Target, DUF1857 domain-containing protein: MISVSRKLEVNPADGSAGIKLNRQQVWVGLVRKAENAVPYVEAITSCVVVQQQPERLIREVVLHGETLQELILFFPEERVEFVRLSGQAKGLIKNIIEEDPDGTLHLRFTFDMVLEGVEPGSEKEKEFAAGMEAAYLDAVRTTLRRIRDEAVAQA

Starting minibinder: GDNDDILIRVRIKKDKDDPDKINVSIIIVKIKENGDVEVKIFFFKIKPNAKDLKKVLKVVEKYIDEADDDDEVELKVYVDGKLVLAIFIK

Predicted complex (target, then binder):
């Protein structure tokens, strides 16, 4: 099993990212990404919502040319959970809005995934985990950049 | 009781390396009323005969049988990426 947890500051203290985002702005962006991941994840070329309810949806994405089905659950202004229902890597992905006691916002992502046909603890499993971690860090950075661009356009 | 939703997805495809075998993956997702999610995942590499397919069926039956009367169960089975069976159980 792959288990990864990483977080990024939403508003880096050095001001390098631009305008400050609040929890609600981050949340709206996470919902937009869940409903259409194409602008946020380079390897995703198609994203179609096939079932939708206020608290959850099922989407089909084309990732690296493979169609994958994901169940998505919404916890308003707290987190979005993705259950990957198909493909070689299946399991639970979370995007969590965290706030330190001093008010500093972070966006955390976690994976808990099982790989079909890959031995637990193998070098192949480690390679998959590293690749997934790198792709998700890029997706989270892109997500924050797009949220910030939207916020600037609305100012 | 609790109103849990249980999603079961069974995906069947031919084994890439052995033409006499199939790969079966099963993912069970229990969405609790409070929103918490439990995920169980099973993989099988088997010959498509009645004896070996019964092992797959026993896993699916276990999670259907463990559902409470108030739970909703949605079972979907895919063969080579195509949906071949969809059952909604209340």
């Amino acid at each position: 099993m792959i288990s990864v947890s990483r977080k990024l500051e939403v508003n880096p203290a050095d001001g390098s990212a631009g305008i400050k985002l609040n929890r609600q702005q981050v949340w709206v962006g996470l919902v937009r990404k869940a409903e259409n991941a194409v602008p946020y994840v380079e390897a995703i070329t198609s994203c179609v919502v096939v079932q939708q309810q206020p608290e959850r949806l099922i989407r089909e994405v084309v990732l690296h040319g493979e169609t994958l089905q994901e169940l998505i659950l919404f916890f308003p202004e707290e987190r979005v959970e993705f259950v990957r229902l198909s493909g070689q890597a299946k399991g639970l992905i979370k995007n969590i809005i965290e706030e330190d006691p001093d008010g500093t916002l972070h966006l955390r992502f976690t994976f808990d995934m099982v790989l079909e046909g890959v031995e637990p603890g193998s070098e192949k499993e480690k390679e998959f985990a590293a690749g997934m971690e790198a792709a998700y860090l890029d997706a989270v950075r892109t997500t924050l950049r797009r949220i910030r661009d939207e916020a600037v356009a609305q100012a | 009781g609790d109103n849990d939703d249980i999603l079961i997805r069974v995906r069947i495809k031919k084994d890439k390396d052995d033409p006499d075998k199939i790969n079966v993956s099963i993912i069970i997702v229990k969405i609790k009323e409070n929103g918490d999610v439990e995920v169980k995942i099973f993989f099988f590499k088997i010959k498509p005969n009645a004896k070996d397919l019964k092992k797959v069926l026993k896993v699916v039956e276990k999670y259907i049988d463990e559902a409470d009367d108030d739970d909703e169960v949605e079972l979907k089975v895919y063969v080579d990426g195509k949906l071949v069976l969809a059952i909604f159980i209340k």

All structures and binding effects here are computed, and none has been tested experimentally.

## Variant 1: R9I, R11T, G35I

The starting design is the first template. Its Arg11 hydrogen-bonds to the target's Gln69 and Leu85 backbone and touches Ser86, while Arg9 grazes Ile58, Gln69 and Leu85, and Gly35 grazes Phe75. With these substitutions, the binder is predicted to grip more loosely than the template. Ile9 rests on Leu85, but Thr11 makes no lasting contact, so arginine's lost hydrogen bonds may be the cost.

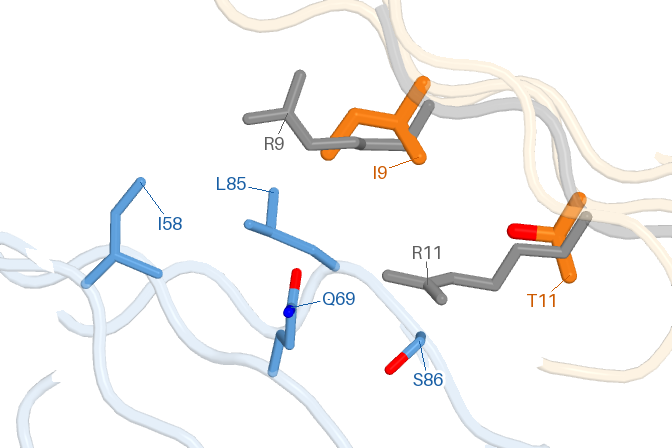
R11T and R9I near target Ile58, Gln69, Leu85 and Ser86, with old side chains gray, new ones orange and target residues blue. These views use one predicted model apiece and draw its polar contacts as dashes; some don't hold up in repeat predictions, and the text doesn't count them.

## Variant 2: R11F, I31L, F43L

Besides Arg11, this replaces Ile31, which lies against target Arg56, Leu71 and Leu73, and Phe43, which covers Val114, Leu115 and Glu116. Together the substitutions greatly hinder predicted binding. Leu31 keeps its partners, but Phe11 forms no hydrogen bonds and Leu43 retains only Val114, making those two the likelier causes.

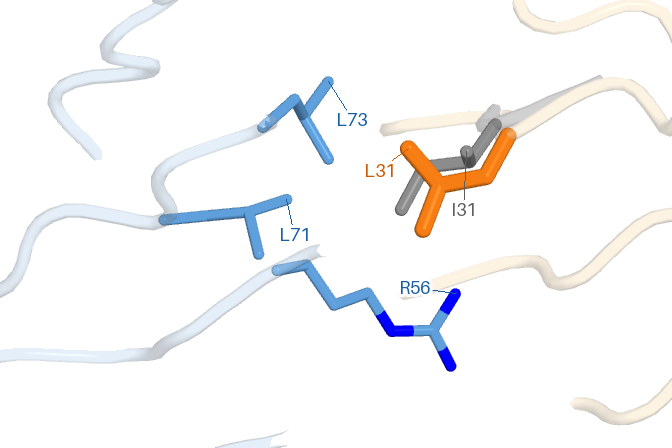
I31L beside target Arg56, Leu71 and Leu73.

## Variant 3: I31Q, E74Q, Y78K

Binder Ile31 sits on the target's leucine pair, Glu74 has no stable partner, and Tyr78 brushes Gln69. The modeled variant engages the target far less strongly than the template, with no reliable placement. A polar amide against leucines is a plausible cause, though it is not tested alone.

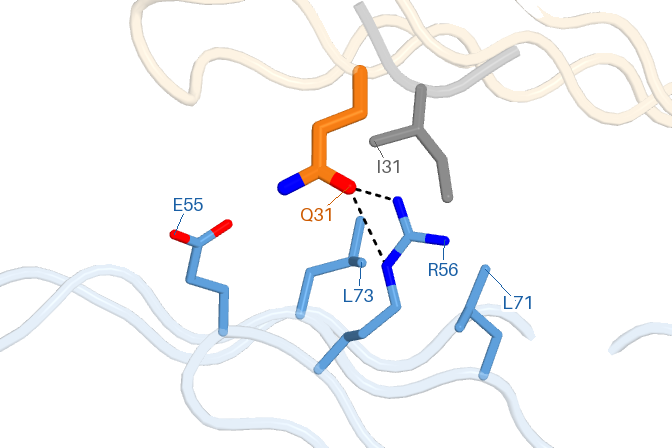
I31Q near target Arg56, Leu71 and Leu73.

## Variant 4: I41T

Binder Ile41 leans on target Lys90 and Val114. I41T likely makes the binder neither tighter nor looser, and the template stays. Thr41 keeps Lys90 and loses Val114, while binder Ser25 gains a hydrogen bond to Glu116. Threonine, branched like isoleucine, seems an adequate stand-in here.

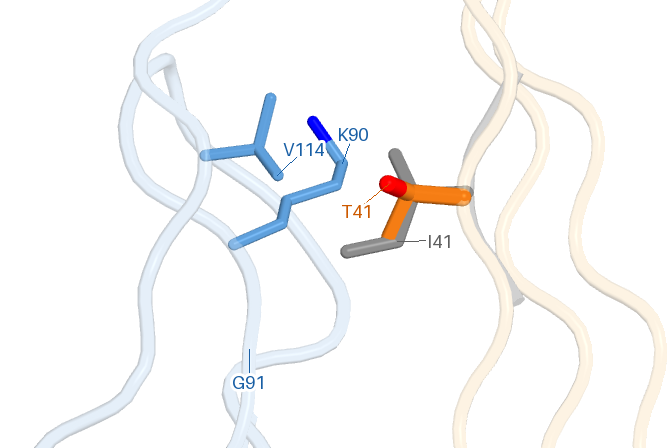
I41T beside target Lys90 and Val114.

## Variant 5: R11I, I41V, F43L

Binder Arg11 bonds to Gln69 and Leu85, while Ile41 and Phe43 share target Val114. Set against the template, this variant is a far weaker binder in the model. Val41 preserves its contacts, but Ile11 touches only Ser86 and Leu43 only Val114. As in variant 2, lost hydrogen bonds and aromatic surface are both suspects.

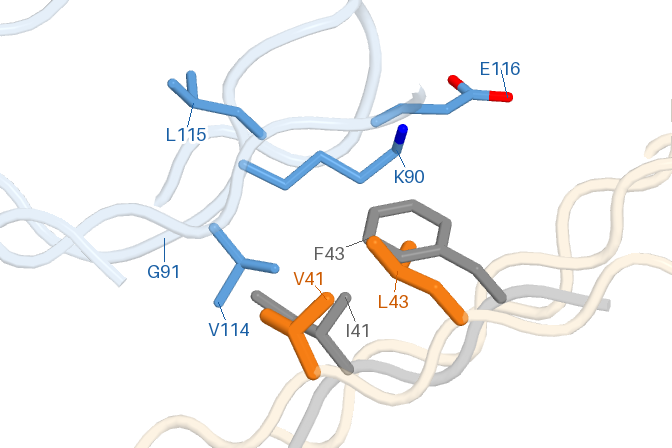
F43L and I41V near target Lys90, Val114, Leu115 and Glu116.

## Variant 6: F43D

Binder Phe43 spreads over the target from Val114 to Glu116. For predicted binding, F43D is severely detrimental, and no dependable complex emerges. Aspartate probably both strips away nonpolar surface and brings a negative charge close to Glu116.

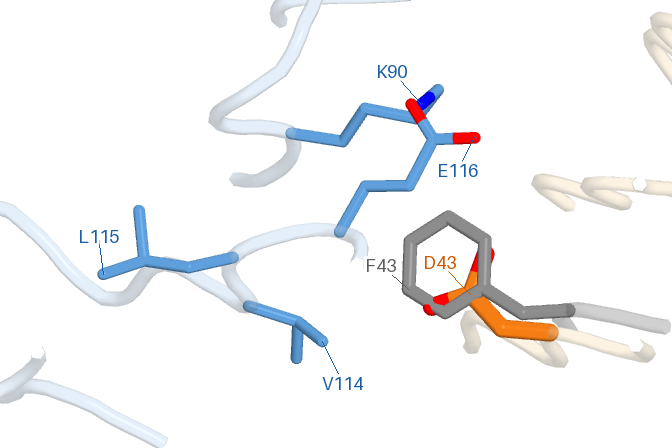
F43D near target Val114, Leu115 and Glu116.

## Variant 7: R9F

Binder Arg9 only skims target Ile58, Gln69 and Leu85. Once R9F is made, the binder is expected to grip more tightly, and this becomes the template. Phe9 settles against Ile58, Leu71 and Leu85, a hydrophobic patch that evidently suits a ring better than a charge. Binder Leu7 and Val29 also reach Leu71, and Gly35 gains a backbone hydrogen bond to Arg79, although Ser25 loses its bond to Lys90.

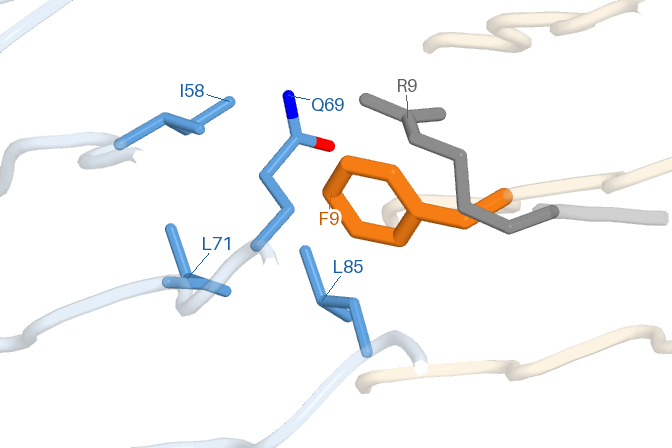
R9F among target Ile58, Leu71 and Leu85.

## Variant 8: I27H, N49T, Y78W

In the template, Ile27 contacts target Leu85 and Lys90, Tyr78 hydrogen-bonds to Gln69, and loop residue Asn49 has no regular partner. These substitutions sharply hinder computed binding, leaving the binder's position uncertain. Polar histidine may suit Leu85 poorly, but the bulkier tryptophan could also contribute.

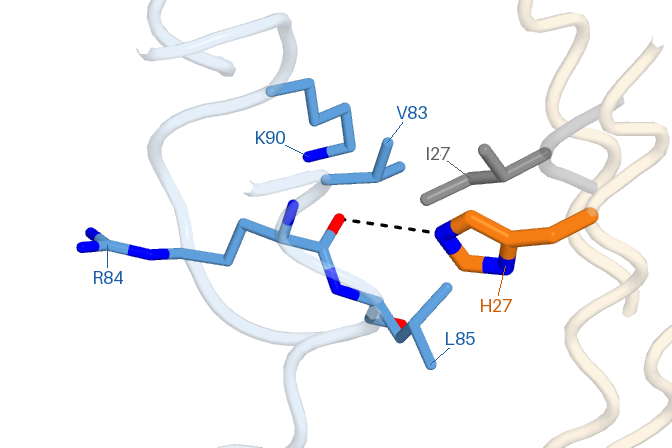
I27H near target Leu85 and Lys90.

## Variant 9: S25A, K76Q, A86R

Binder Ser25 grazes target Lys90, Lys76 hydrogen-bonds to Gln51, and Ala86 makes no lasting contact. The variant is predicted to engage the target more strongly and becomes the template. Ala25 nestles against Lys90, Gln76 keeps the Gln51 bond, and Arg86 brushes Gln51 and Gln53. Binder Tyr78 switches its hydrogen bond from Gln69 to Gln51. Closer packing and rearranged polar contacts may both help, but no substitution can be credited individually.

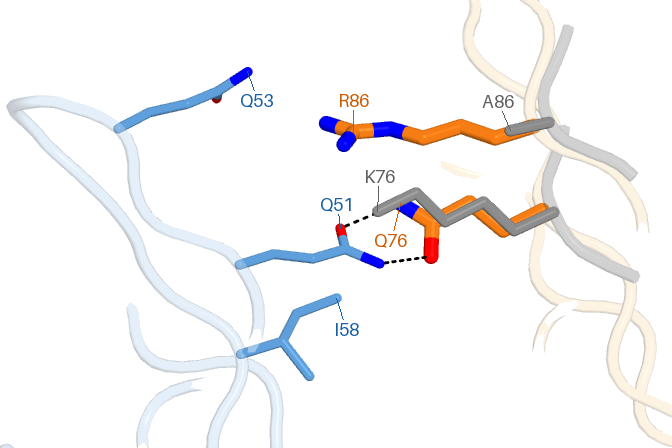
K76Q and A86R near target Gln51 and Gln53.

## Variant 10: R11V, V39A, Y78F

Binder Arg11 bonds to Gln69 and Leu85, Val39 rests on Val83 and Leu92, and Tyr78 bonds to Gln51. These substitutions likely make a much looser binder. Its position shifts, Val11 and Phe78 lose the hydrogen bonds, and Ala39 loses contact. Each removes atoms that met the target, so the damage may be shared.

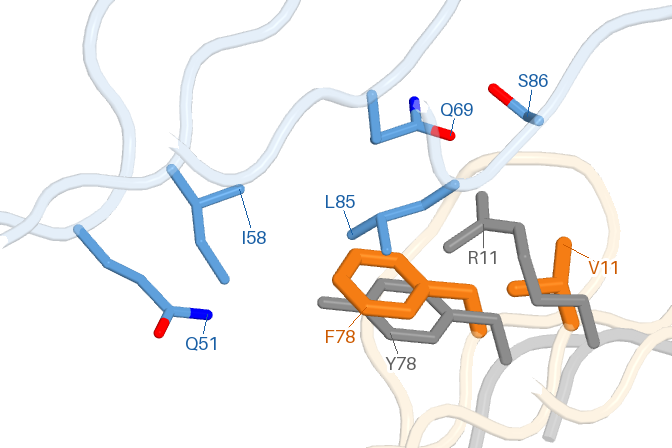
R11V and Y78F near target Gln51, Gln69 and Leu85.

## Variant 11: F9V, N23M, V39S

Binder Phe9 covers the patch around Leu71, Asn23 skims Glu116, and Val39 meets Val83 and Leu92. Against the template, this is a far weaker predicted binder, with no trustworthy arrangement on the target. Shrinking the side chains at 9 and 39 plausibly leaves hydrophobic surface uncovered.

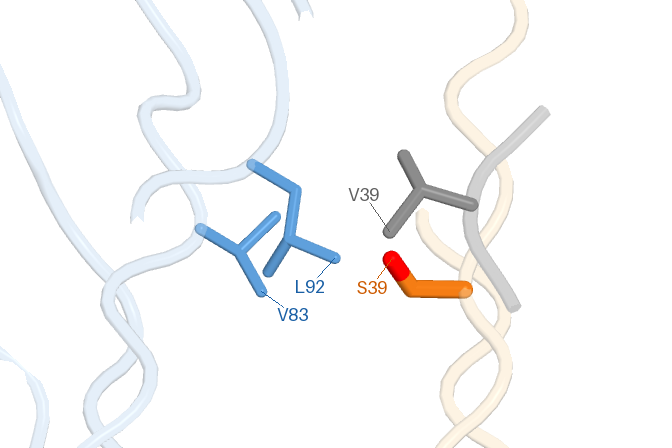
V39S beside target Val83 and Leu92.

## Variant 12: F9K, D36H, R86K

Alongside Phe9 on its hydrophobic patch, this changes Asp36, which grazes target Arg79, and Arg86, which grazes Gln51 and Gln53. The combination is highly detrimental to modeled binding, and the binder finds no convincing placement. Returning a positive charge to position 9 probably contributes, though the starting design tolerates arginine there.

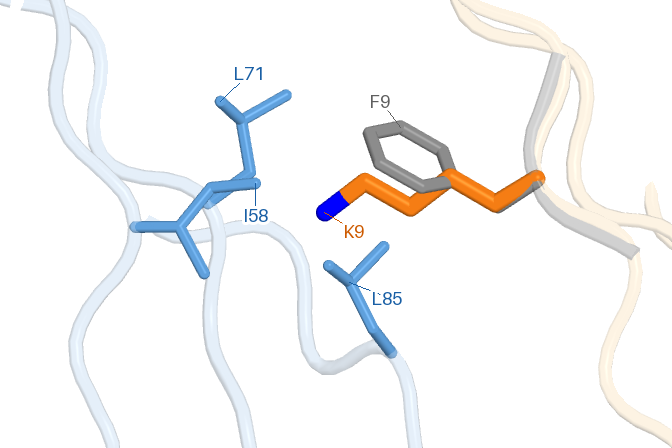
F9K laid onto the template's pose, near target Ile58, Leu71 and Leu85.

## Variant 13: K13E

Binder Lys13 has no persistent target contact. With K13E, the binder is expected to grip about as tightly, so the template stays. Glu13 also finds no partner, which probably explains why reversing the charge matters little.

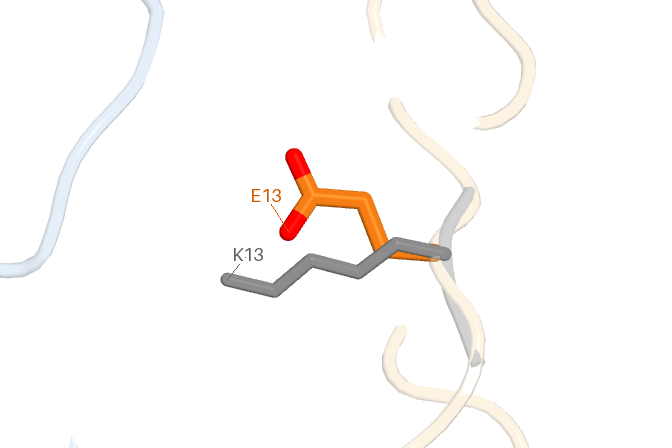
K13E, with no target residue close enough to draw.

## Variant 14: F9Y, V29L, I31F

Binder Phe9 and Val29 share target Leu71, Val29 also meets Val83, and Ile31 touches Leu73. Together these substitutions badly hinder predicted binding, and no reliable complex forms. All three enlarge side chains, and tyrosine adds a polar hydroxyl, suggesting an overcrowded hydrophobic center.

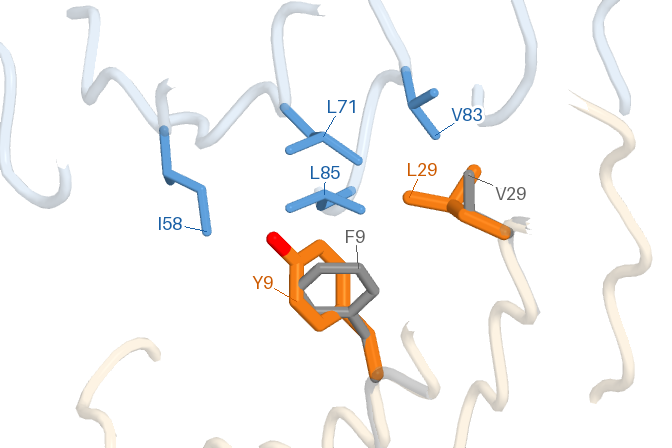
F9Y and V29L laid onto the template's pose, near target Ile58, Leu71, Val83 and Leu85.

## Variant 15: I27H

Binder Ile27 spans target Leu85 and Lys90. In the model, this variant engages the target far less strongly than the template. His27 retains only Leu85, while binder Ala25, Val29 and Val39 lose Lys90, Val83 and Leu92, respectively. The flat, polar ring seems to disturb neighboring packing, and could by itself account for variant 8.

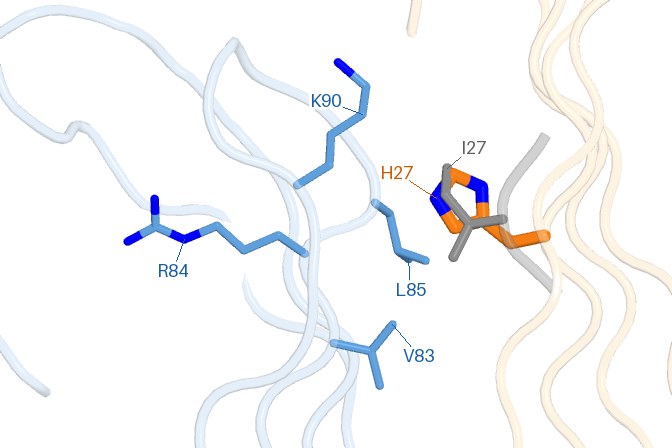
I27H alone, near target Val83, Leu85 and Lys90.

## Variant 16: I6V

Binder Ile6 makes no sustained contact with the target. I6V likely leaves binding neither tighter nor looser, and is not carried forward. Val6 also stays clear, so the lost carbon presumably costs the interface nothing.

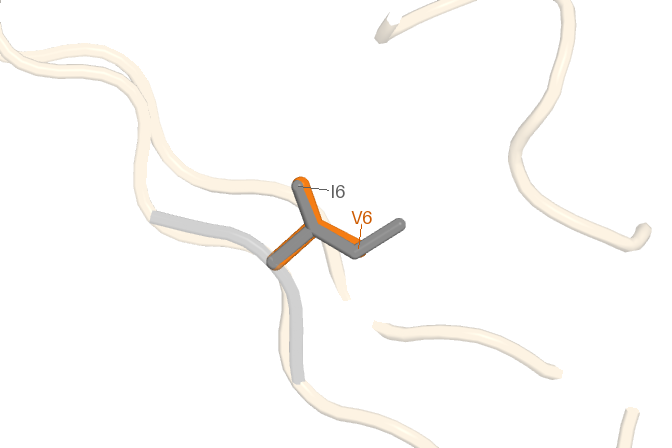
I6V, with no target residue near enough to show.

## Variant 17: D5E

Binder Asp5 forms a salt bridge with target Arg56. The D5E variant is a roughly equivalent predicted binder, and the template stands. Glu5 keeps the bridge, suggesting that either acid has suitable reach.

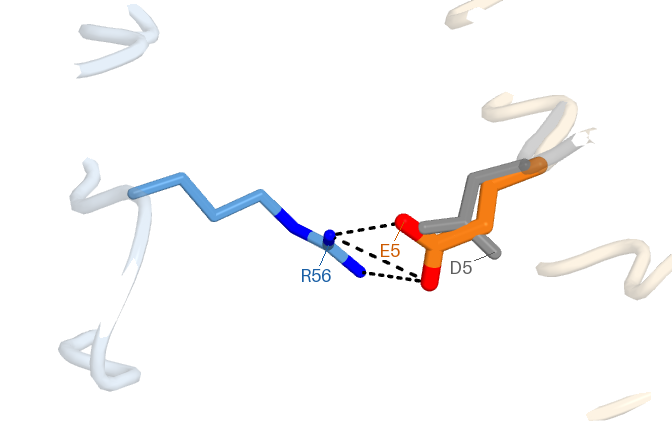
D5E beside target Arg56.

## Variant 18: N23R, V37N, I41Q

Binder Asn23 brushes target Glu116, Val37 sits against Leu73, Phe75 and Glu81, and Ile41 touches Lys90. For computed binding, the set is strongly detrimental, leaving no credible placement. Asn37 is a likely culprit, since it puts an amide against largely nonpolar partners, but the other substitutions may contribute.

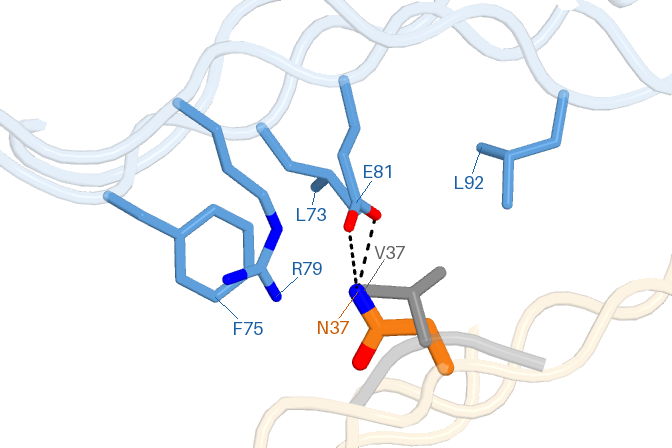
V37N near target Leu73, Phe75 and Glu81.

## The resulting design

The best design overall is variant 9, carrying R9F, S25A, K76Q and A86R, and it is predicted to bind far better than the starting design.

Final sequence: GDNDDILIFVRIKKDKDDPDKINVAIIIVKIKENGDVEVKIFFFKIKPNAKDLKKVLKVVEKYIDEADDDDEVELQVYVDGKLVLRIFIK

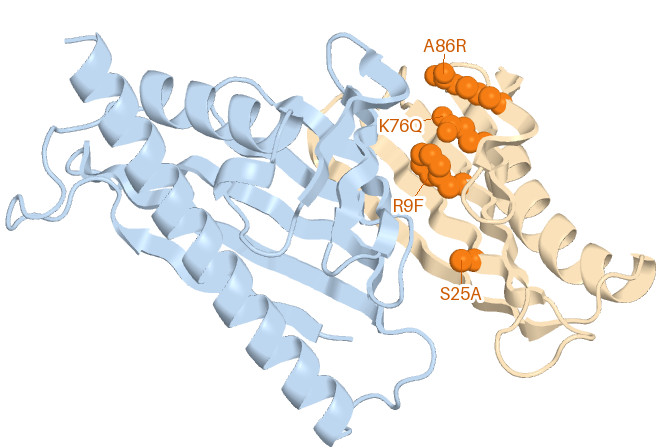
The final complex, with the target pale blue, the binder pale orange and side chains that differ from the start as orange spheres.

The predictions favor a binder whose strands cover the target's exposed hydrophobic face with well-sized nonpolar side chains. Phe9 suits Ile58, Leu71 and Leu85, Ile27 suits Leu85 and Lys90, and Phe43 suits the region around Val114. Leu7, Val29, Ile31, Val37 and Val39 complete the cover from target Leu71 and Leu73 to Val83 and Leu92.

Around that center, the models favor Arg11 bonding to Gln69 and the Leu85 backbone, Gln76 and Tyr78 bonding to Gln51, and an acid at position 5 facing Arg56. Every variant lacking Arg11 fares worse, although each carries other substitutions. Binder positions 6, 13 and 41 tolerate the single substitutions tried.

The clearest things to avoid are aspartate at 43 and histidine at 27. The combined variants also caution against adding polar groups to the hydrophobic center, or shrinking or enlarging several of its side chains at once.